Interviewer: A tryptophan sits among many tyrosines at the binding site of this RHS repeat protein from Eubacterium ventriosum. The target reads: MSFTWSRGRQLENITFKDDTKATYKYNESGLRIYKDTETATTTYEWDDTKLIRETVTYKTIEKKYDIWYLYDSTGSVVGYEYNYINDQDKKCSDKIYYEKDLQGNVIGLLDSQGKVIATYAYDAWGNIIDSVCHLYGE

The starting minibinder reads: GSEAFRALRAARDPAELIPALEALVEDPTPDTLGRAFAAVRFAIARFGFDGAPFSSSDSSSDSDEKSPADRFDDIRDEILAKLPSR

The predicted pose of the binder on its target:
């Protein structure tokens, strides 16, 4: 892996085993701000060390997603929102929320309608001992 | 199908999720895409992609293989490409 400098940013070009390629760019703090693959370009925006926004722009299809990460007043991430424009030129969004216990451990995921998508259980040492994914009523 | 869904439910290590997610994305139906999307949300929440993913110091060695975080990010992008418009 090698890096080249560009306007105070680190640039990383990688060819993987399957001959697919990616280009990454990082800011001066070492945080990723850019990903370019054969299918899409992604940008990452940071407020200090908190990831606040991503954009995903596809190259061969007419799609773009604008993704915002949601934080509480203490700076902890509590969810994220996907935004896009549909085939009828209407703005659409979908939100996913993290359910946390009093210690801040993620114990579930909720969709925008409040439906539980997943639950997690932990042992006394904080290791996941069970996870259940609630897809389509499972 | 159901074998991939069981693998998603049983995972204790992020690398264990990746073959199951790839299988669901390669045979997409609205049901399998919904399952894959929820499983990627779980992986992001549990394995440390929320809030501070993707730093240059998070790369494993100089291998030509993607890290689990990068593979989940790519899978998330692939699922988004295939989601039906509302």
């Amino acid at each position: 892996m090698s890096f080249t400098w560009s306007r105070g940013r680190q640039l990383e070009n990688i060819t993987f085993k399957d001959d697919t390629k990616a280009t990454y760019k990082y800011n001066e703090s070492g945080l990723r701000i850019y990903k370019d693959t054969e299918t899409a370009t992604t940008t990452y925006e940071w407020d200090d060390t908190k990831l606040i926004r991503e954009t995903v722009t596809y190259k061969t299809i007419e799609k773009k997603y604008d993704i915002w990460y949601l934080y509480d007043s203490t700076g902890s991430v509590v969810g994220y929102e996907y935004n896009y424009i549909n085939d009828q030129d209407k703005k659409c969004s979908d939100k996913i929320y993290y359910e946390k216990d009093l210690q801040g451990n993620v114990i579930g995921l909720l969709d925008s309608q409040g439906k539980v998508i997943a639950t997690y259980a932990y042992d006394a040492w904080g290791n996941i001992i069970d996870s259940v994914c609630h897809l389509y009523g499972e | 199908g159901s074998e991939a869904f069981r693998a998603l439910r049983a995972a204790r290590d992020p690398a264990e999720l990746i073959p199951a997610l790839e299988a669901l994305v390669e045979d997409p139906t609205p049901d399998t895409l919904g399952r894959a999307f929820a499983a990627v949300r779980f992986a992001i929440a549990r394995f440390g992609f929320d809030g501070a993913p993707f730093s240059s110091s998070d790369s494993s060695s100089d291998s030509d293989e993607k890290s689990p975080a990068d593979r989940f990010d790519d899978i998330r992008d692939e699922i988004l490409a295939k989601l039906p418009s509302r």

How should we take the results?

Designer: All structures and changes in binding here are computed, not measured.

Interviewer: The first round is R12H+R35Q+R46Y+A81L. What do those binder residues touch?

Designer: Arg12 grazes the target's Asn127 and Ile128, and Arg35 has no stable partner. Arg46 rests on target Tyr122 and Ile128, and Ala81 on target Tyr58. The calculation has no preference, so the starting design stays. Tyr46 loses Ile128 while Leu81 adds target Ile61, possibly an even trade.

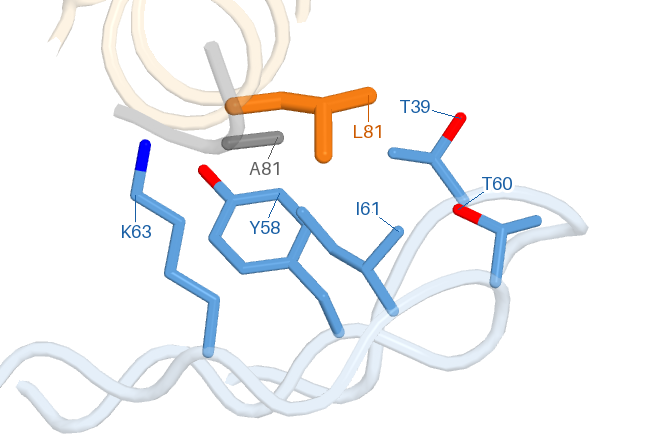
A81L near target Tyr58, Ile61 and Lys63, with the old side chain gray, the new one orange and target residues blue. These views use one predicted model apiece and draw its polar contacts as dashes; the text counts only contacts that most of the models share.

Interviewer: What about R86P, at the binder's tail?

Designer: Arg86 makes a backbone hydrogen bond with the target's Asn86. Predicted binding is about unchanged, and the replacement is left behind. Proline only brushes target Tyr84 and Asn86, so the lost bond probably contributes little.

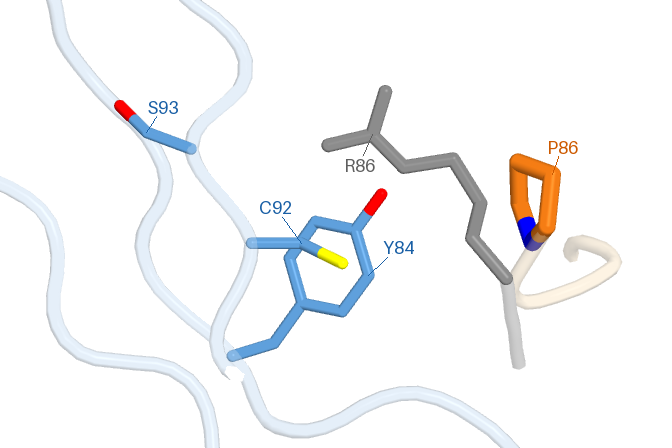
R86P beside target Tyr84, Cys92 and Ser93.

Interviewer: And L80Q, in the binder's last helix?

Designer: Leu80 lies against target Tyr65 and Tyr82, with backbone hydrogen bonds to Lys63 and Tyr65. The calculation strongly disfavors glutamine. No reliable binding arrangement emerges. These aromatic rings likely need a nonpolar partner, and a polar amide is costly to shield from water.

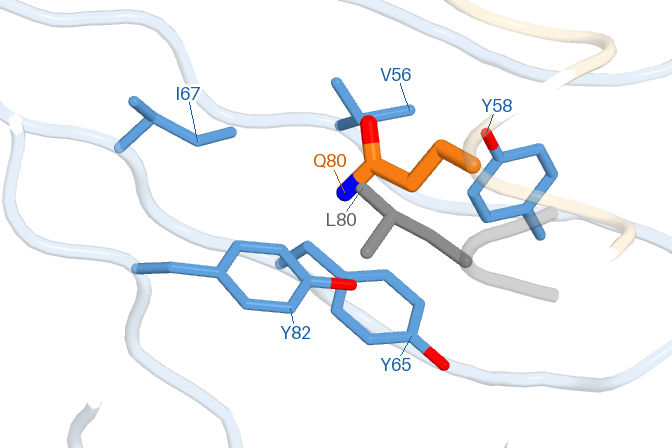
L80Q among target Tyr58, Tyr65, Ile67 and Tyr82.

Interviewer: What does A39M do?

Designer: Binder Ala39, in the third helix, has no lasting contact with the target. The outcome is a tie, so alanine stays. Methionine just skims target Tyr120, and small gains by binder Phe5 and Leu8 apparently add little.

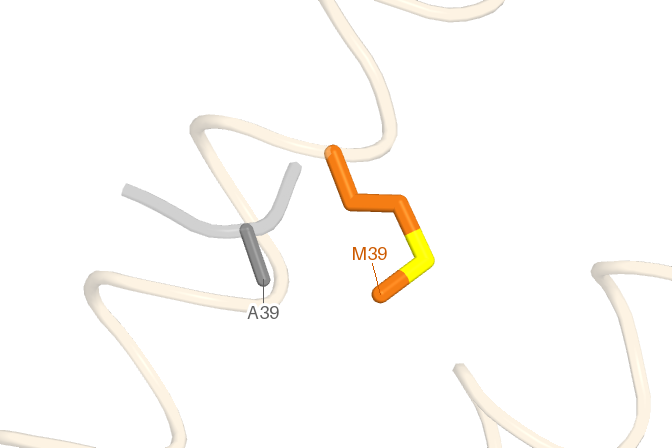
A39M, with no target residue near enough to draw.

Interviewer: How does P53K+E65F+D77V+L83Y fare?

Designer: In the binder, Pro53 grazes target Trp46 and Leu51, Glu65 forms a salt bridge with target Lys17, and Asp77 forms one with target Lys35. Leu83's backbone bonds to target Lys63. This set is heavily disfavored by the calculation, and the binder's placement becomes uncertain. Removing acidic partners of the lysines is a plausible cause, but no replacement can be singled out.

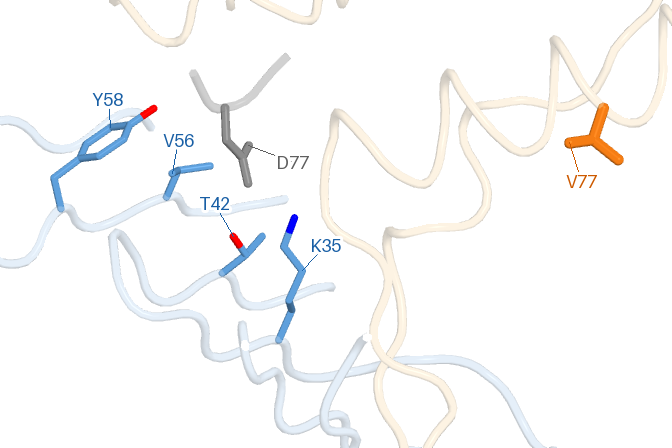
D77V laid onto the earlier pose, near target Lys35, Val56 and Tyr58.

Interviewer: What happens with D74A?

Designer: Binder Asp74 joins Asp73 and Asp77 in pairing with the target's Lys35. The calculation disfavors it. Alanine makes no stable contact, the binder shifts, and its Phe42 and Ala45 lose their packing, although its Arg41 finds new polar partners. The acidic cluster may help position the whole binder.

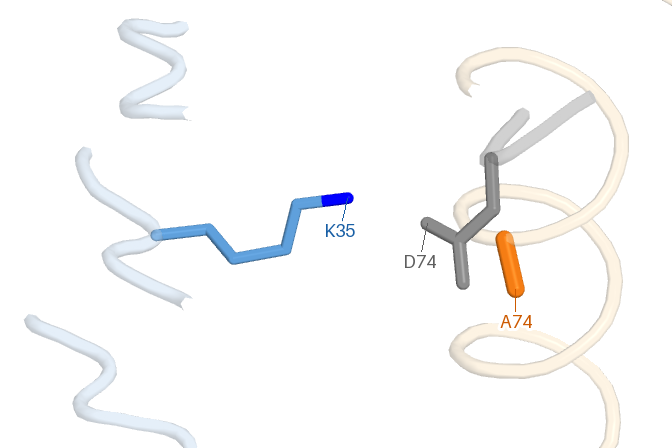
D74A next to target Lys35.

Interviewer: And K66L, in the binder's long loop?

Designer: Lys66 leans on the target's Phe16. Leucine is disfavored in the calculation. It still touches Phe16, but binder Asp64 and Glu65 lose contacts with target Lys17, including backbone pairing. A greasier side chain seems to unsettle its neighbors here.

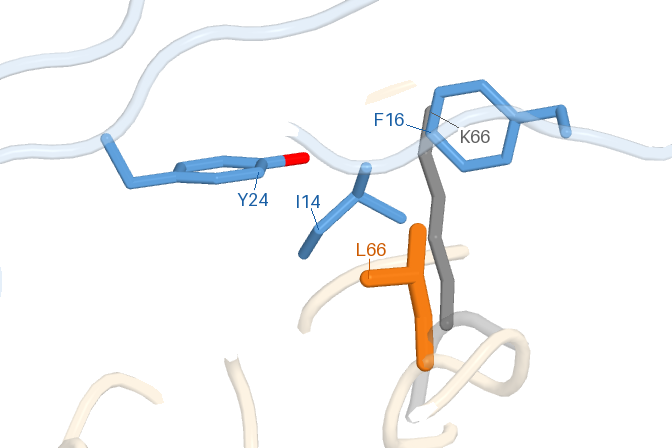
K66L, with the old binder laid onto the new pose, near target Ile14, Phe16 and Tyr24.

Interviewer: What comes of I44Y?

Designer: Binder Ile44, in the third helix, lightly touches target Tyr98. The calculation rates both versions about equally, and isoleucine remains. Tyrosine finds no lasting contact, so an extra ring near the target's aromatics apparently offers nothing by itself.

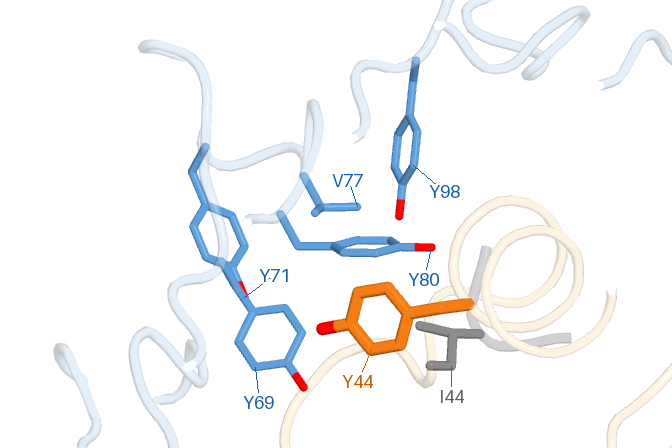
I44Y near target Tyr69, Tyr71, Tyr80 and Tyr98.

Interviewer: Take F5I+L8M+A52G+L80E.

Designer: Binder Phe5 rests on target Cys133, Leu8 grazes target Ser131, and Ala52 grazes target Trp46. Leu80 sits against the target's Tyr65 and Tyr82. Together they are disfavored by the calculation. The binder moves, its Ile5 and Met8 settling around target Ile128 to Asp130. Glu80 hydrogen-bonds to Tyr82 but leaves Tyr65. That fits a preference for nonpolar residues at 80, though the other replacements may share the blame.

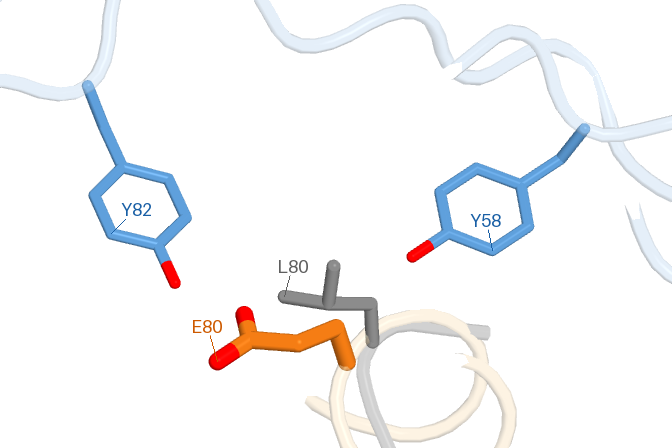
L80E, with the old binder laid onto the new pose, beside target Tyr58 and Tyr82.

Interviewer: How about F42M?

Designer: Binder Phe42, in the third helix, lies on target Tyr120 and Ile128. The calculation favors methionine, making this the best design so far. Met42 keeps Tyr120 and reaches target Val106 and Leu109. Meanwhile binder Phe5 gains Tyr120, Arg9 gains Ile128, and Asp50 hydrogen-bonds to target Tyr98. A flexible chain probably fits this hydrophobic patch better than a rigid ring, leaving room for the first helix.

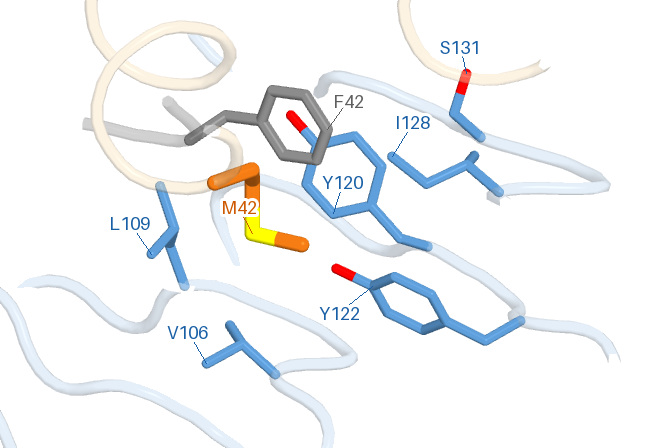
F42M among target Val106, Leu109, Tyr120 and Ile128.

Interviewer: With Met42 carried forward, what does A81F do?

Designer: Binder Ala81 touches target Tyr58 and makes backbone hydrogen bonds with it and Lys63. Phenylalanine comes out disfavored by the calculation. It keeps those contacts and adds target Ile61, while binder Phe5 loses target Tyr120. The local contacts don't explain the decline.

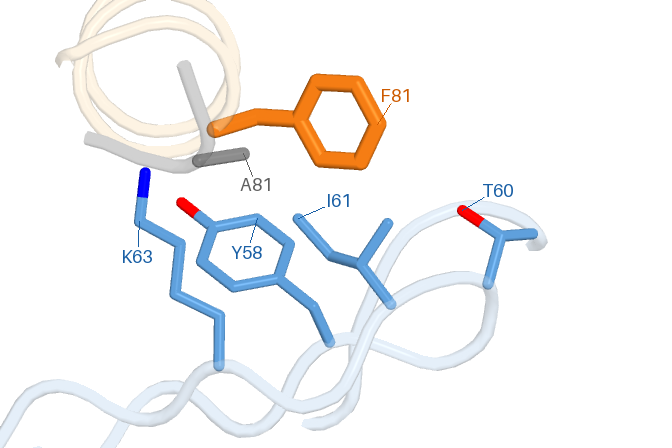
A81F near target Tyr58, Ile61 and Lys63.

Interviewer: And R12F+D31M+F37Y+A81L?

Designer: Binder Arg12 grazes target Asn127, and Asp31 sits near the like-charged target Glu138. Phe37 presses on target Tyr82 and Ile96, and Ala81 on target Tyr58. The calculation disfavors this by a wide margin and yields no dependable complex. Leu81 was tolerated in the first round, which casts suspicion on the others or on the combination.

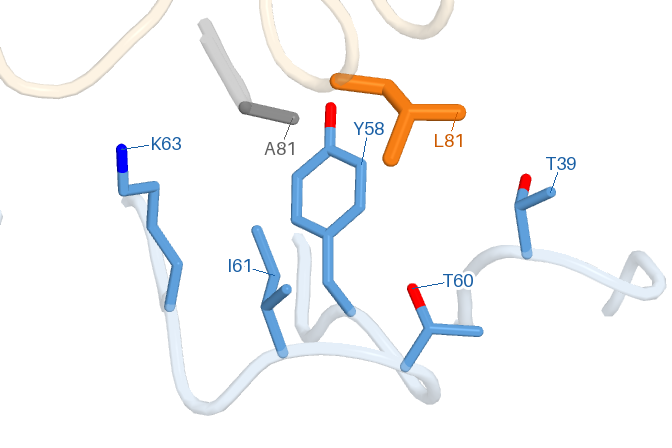
A81L beside target Thr39, Tyr58, Ile61 and Lys63.

Interviewer: What about D50A, in the binder's loop?

Designer: Asp50 contacts target Val77 and hydrogen-bonds to target Tyr98. Alanine is disfavored by the calculation. It has no stable partner, and binder Phe5 and Arg9 give up their recent gains, despite new packing elsewhere. The aspartate may steady this particular arrangement.

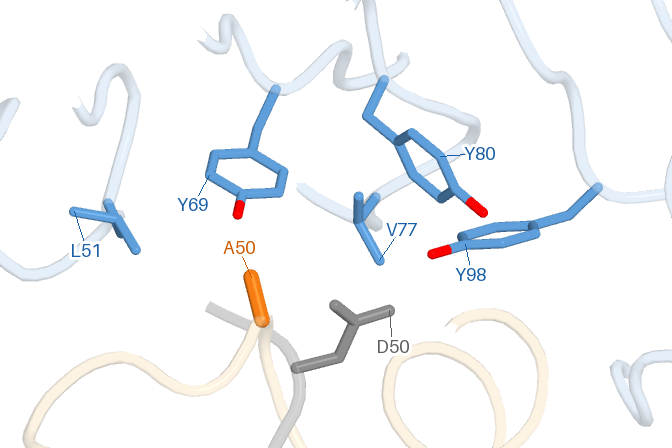
D50A near target Tyr69, Val77 and Tyr98.

Interviewer: Further along that loop, D64P?

Designer: Binder Asp64 pairs backbone to backbone with target Lys17 and also rests against it. The calculation disfavors this replacement. Proline preserves the backbone bond but loses the packing, and binder Asp50 loosens against target Tyr98. Proline's rigid ring may restrict how the loop settles.

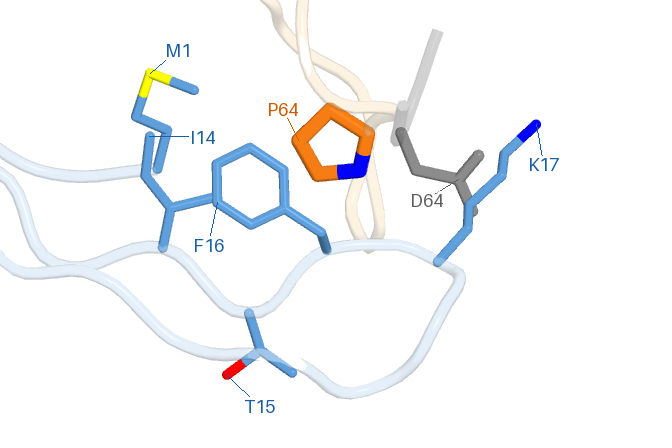
D64P beside target Thr15, Phe16 and Lys17.

Interviewer: How does L8N+A52E+F54K+D70F turn out?

Designer: Binder Leu8 touches target Ile128, and Ala52 grazes target Trp46. Phe54 lies on target Arg32 and Tyr44, pairing with Arg32's backbone, while Asp70 forms a salt bridge with that arginine. The set is sharply disfavored by the calculation, with no trustworthy placement. Putting a positive charge near Arg32 while removing its acidic partner could be responsible, though neither change is isolated.

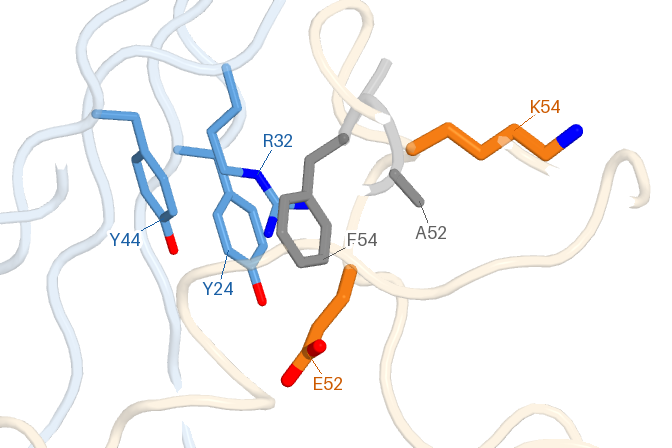
F54K and A52E laid onto the earlier pose, near target Tyr24, Arg32 and Tyr44.

Interviewer: What of A39L+R41M+F54Y+L80M?

Designer: Binder Ala39 now grazes target Tyr120, and Arg41 leans on target Tyr80. Phe54 meets the target's Arg32 and Tyr44, and Leu80 its Tyr65 and Tyr82. The calculation strongly favors this set, and it becomes the best design so far.

The binder shifts. Its Met41 contacts target Ile67 and Tyr80 and makes a backbone hydrogen bond with Tyr98. Its Tyr54 keeps the backbone pairing and spreads across target Tyr44, Trp46 and Leu51. Met80 retains both tyrosines, Leu39 has no stable contact, and Asp50 lets go of the target. Broader hydrophobic packing is the likely benefit, but the credit belongs to the group.

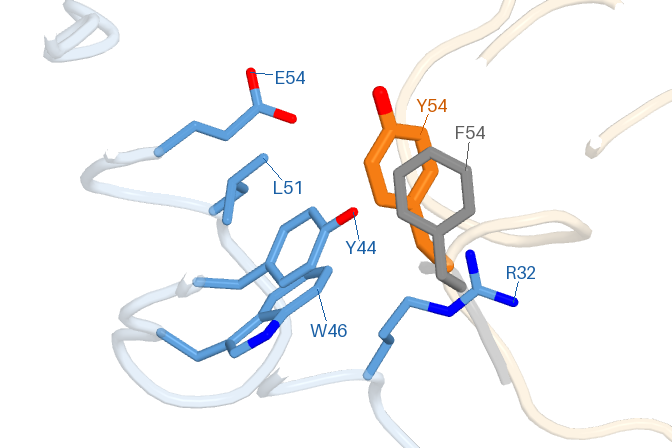
F54Y among target Arg32, Tyr44, Trp46 and Leu51.

Interviewer: Building on that, what does F5L+A38V+F49L+R76H do?

Designer: Binder Phe5 lies on target Tyr120 and Ser131, and Ala38 skims target Leu109, Ala118 and Leu135. Phe49 contacts target Trp46, Leu51 and Tyr69. Arg76 forms a salt bridge with target Glu54 and a hydrogen bond with Tyr69. This round is disfavored by the calculation. Val38 packs more closely, but Leu5 loses Tyr120, Leu49 loses Trp46, and His76 trades its partners for target Tyr80. The missing aromatic contacts and charge pair may outweigh the gains.

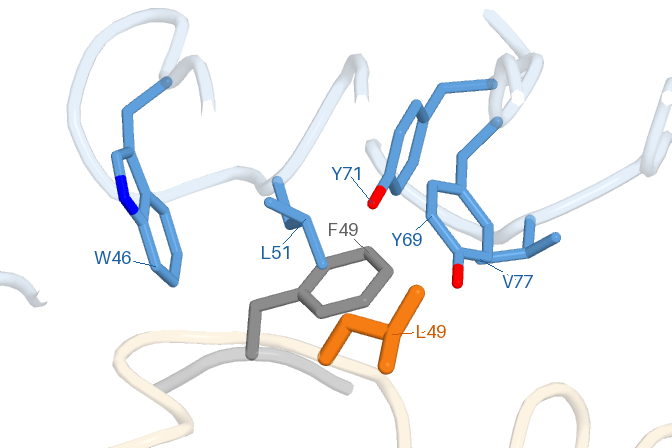
F49L near target Trp46, Leu51 and Tyr69.

Interviewer: And F5L+R9A+P53S+S56K?

Designer: Binder Phe5 and Arg9 share target Tyr120, with Arg9 also reaching Tyr122 and Ile128. Pro53 has a backbone bond with target Arg32, and Ser56 touches target Tyr26 and pairs with Gly30's backbone. The calculation disfavors the combination. Leu5 moves to target Asp130, Ala9 loses Ile128, and Ser53 disengages, although Lys56 adds target Gln10. Binder Phe49 also leaves target Trp46 and Leu51. Weaker packing in both regions is a plausible cause.

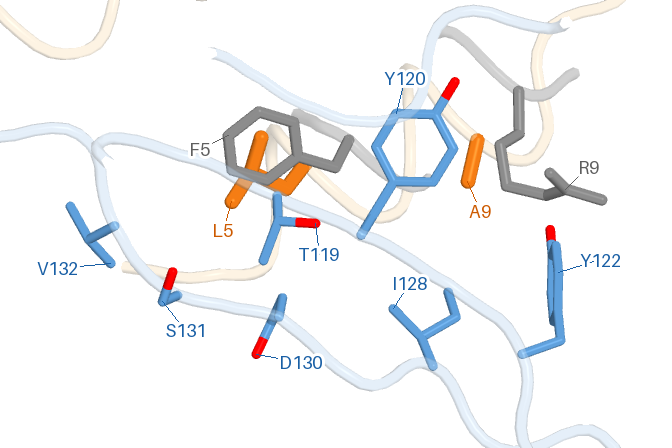
R9A and F5L near target Tyr120, Tyr122, Ile128 and Asp130.

Interviewer: Which design comes out best overall?

Designer: The one carrying A39L+R41M+F42M+F54Y+L80M, strongly favored over the start by the calculation, with a confidently predicted interface. It reads: GSEAFRALRAARDPAELIPALEALVEDPTPDTLGRAFALVMMAIARFGFDGAPYSSSDSSSDSDEKSPADRFDDIRDEIMAKLPSR

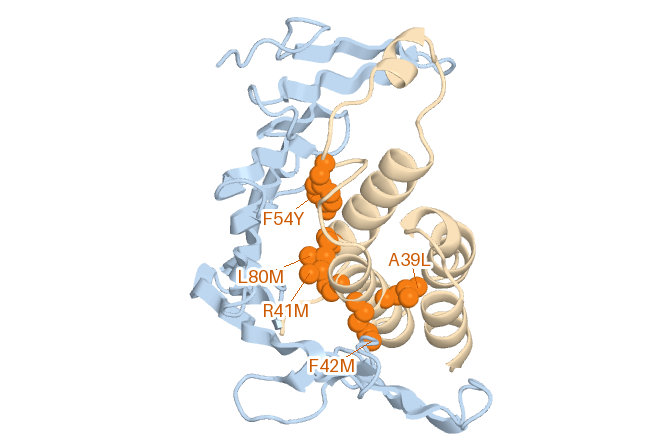
The final complex, with the target pale blue, the binder pale orange and side chains that differ from the start as orange spheres.

Interviewer: So what does this target want from a binder?

Designer: The predictions favor flexible, nonpolar side chains against its aromatic-rich strands. That means binder Met42 on target Val106, Leu109 and Tyr120, and leucine or methionine at binder position 80 against target Tyr65 and Tyr82. With evidence only from combined replacements, they also favor binder Met41 on target Ile67 and Tyr80, binder Phe49 and Tyr54 around target Trp46, and binder Phe5 on target Tyr120.

They favor keeping charge partners too. The clearest is binder Asp74, alongside Asp73 and Asp77, at target Lys35. The best design also pairs binder Asp70 with target Arg32, Glu65 with target Lys17, and Arg76 with target Glu54, while its loop bonds to the backbone of target Lys17, Gly30 and Arg32.

The predictions argue against polar residues at binder position 80, phenylalanine at 81, proline at 64, leucine at 66 and, in the arrangement tested, alanine at 50. Extra bulk alone at 39 or 44 brings no predicted gain.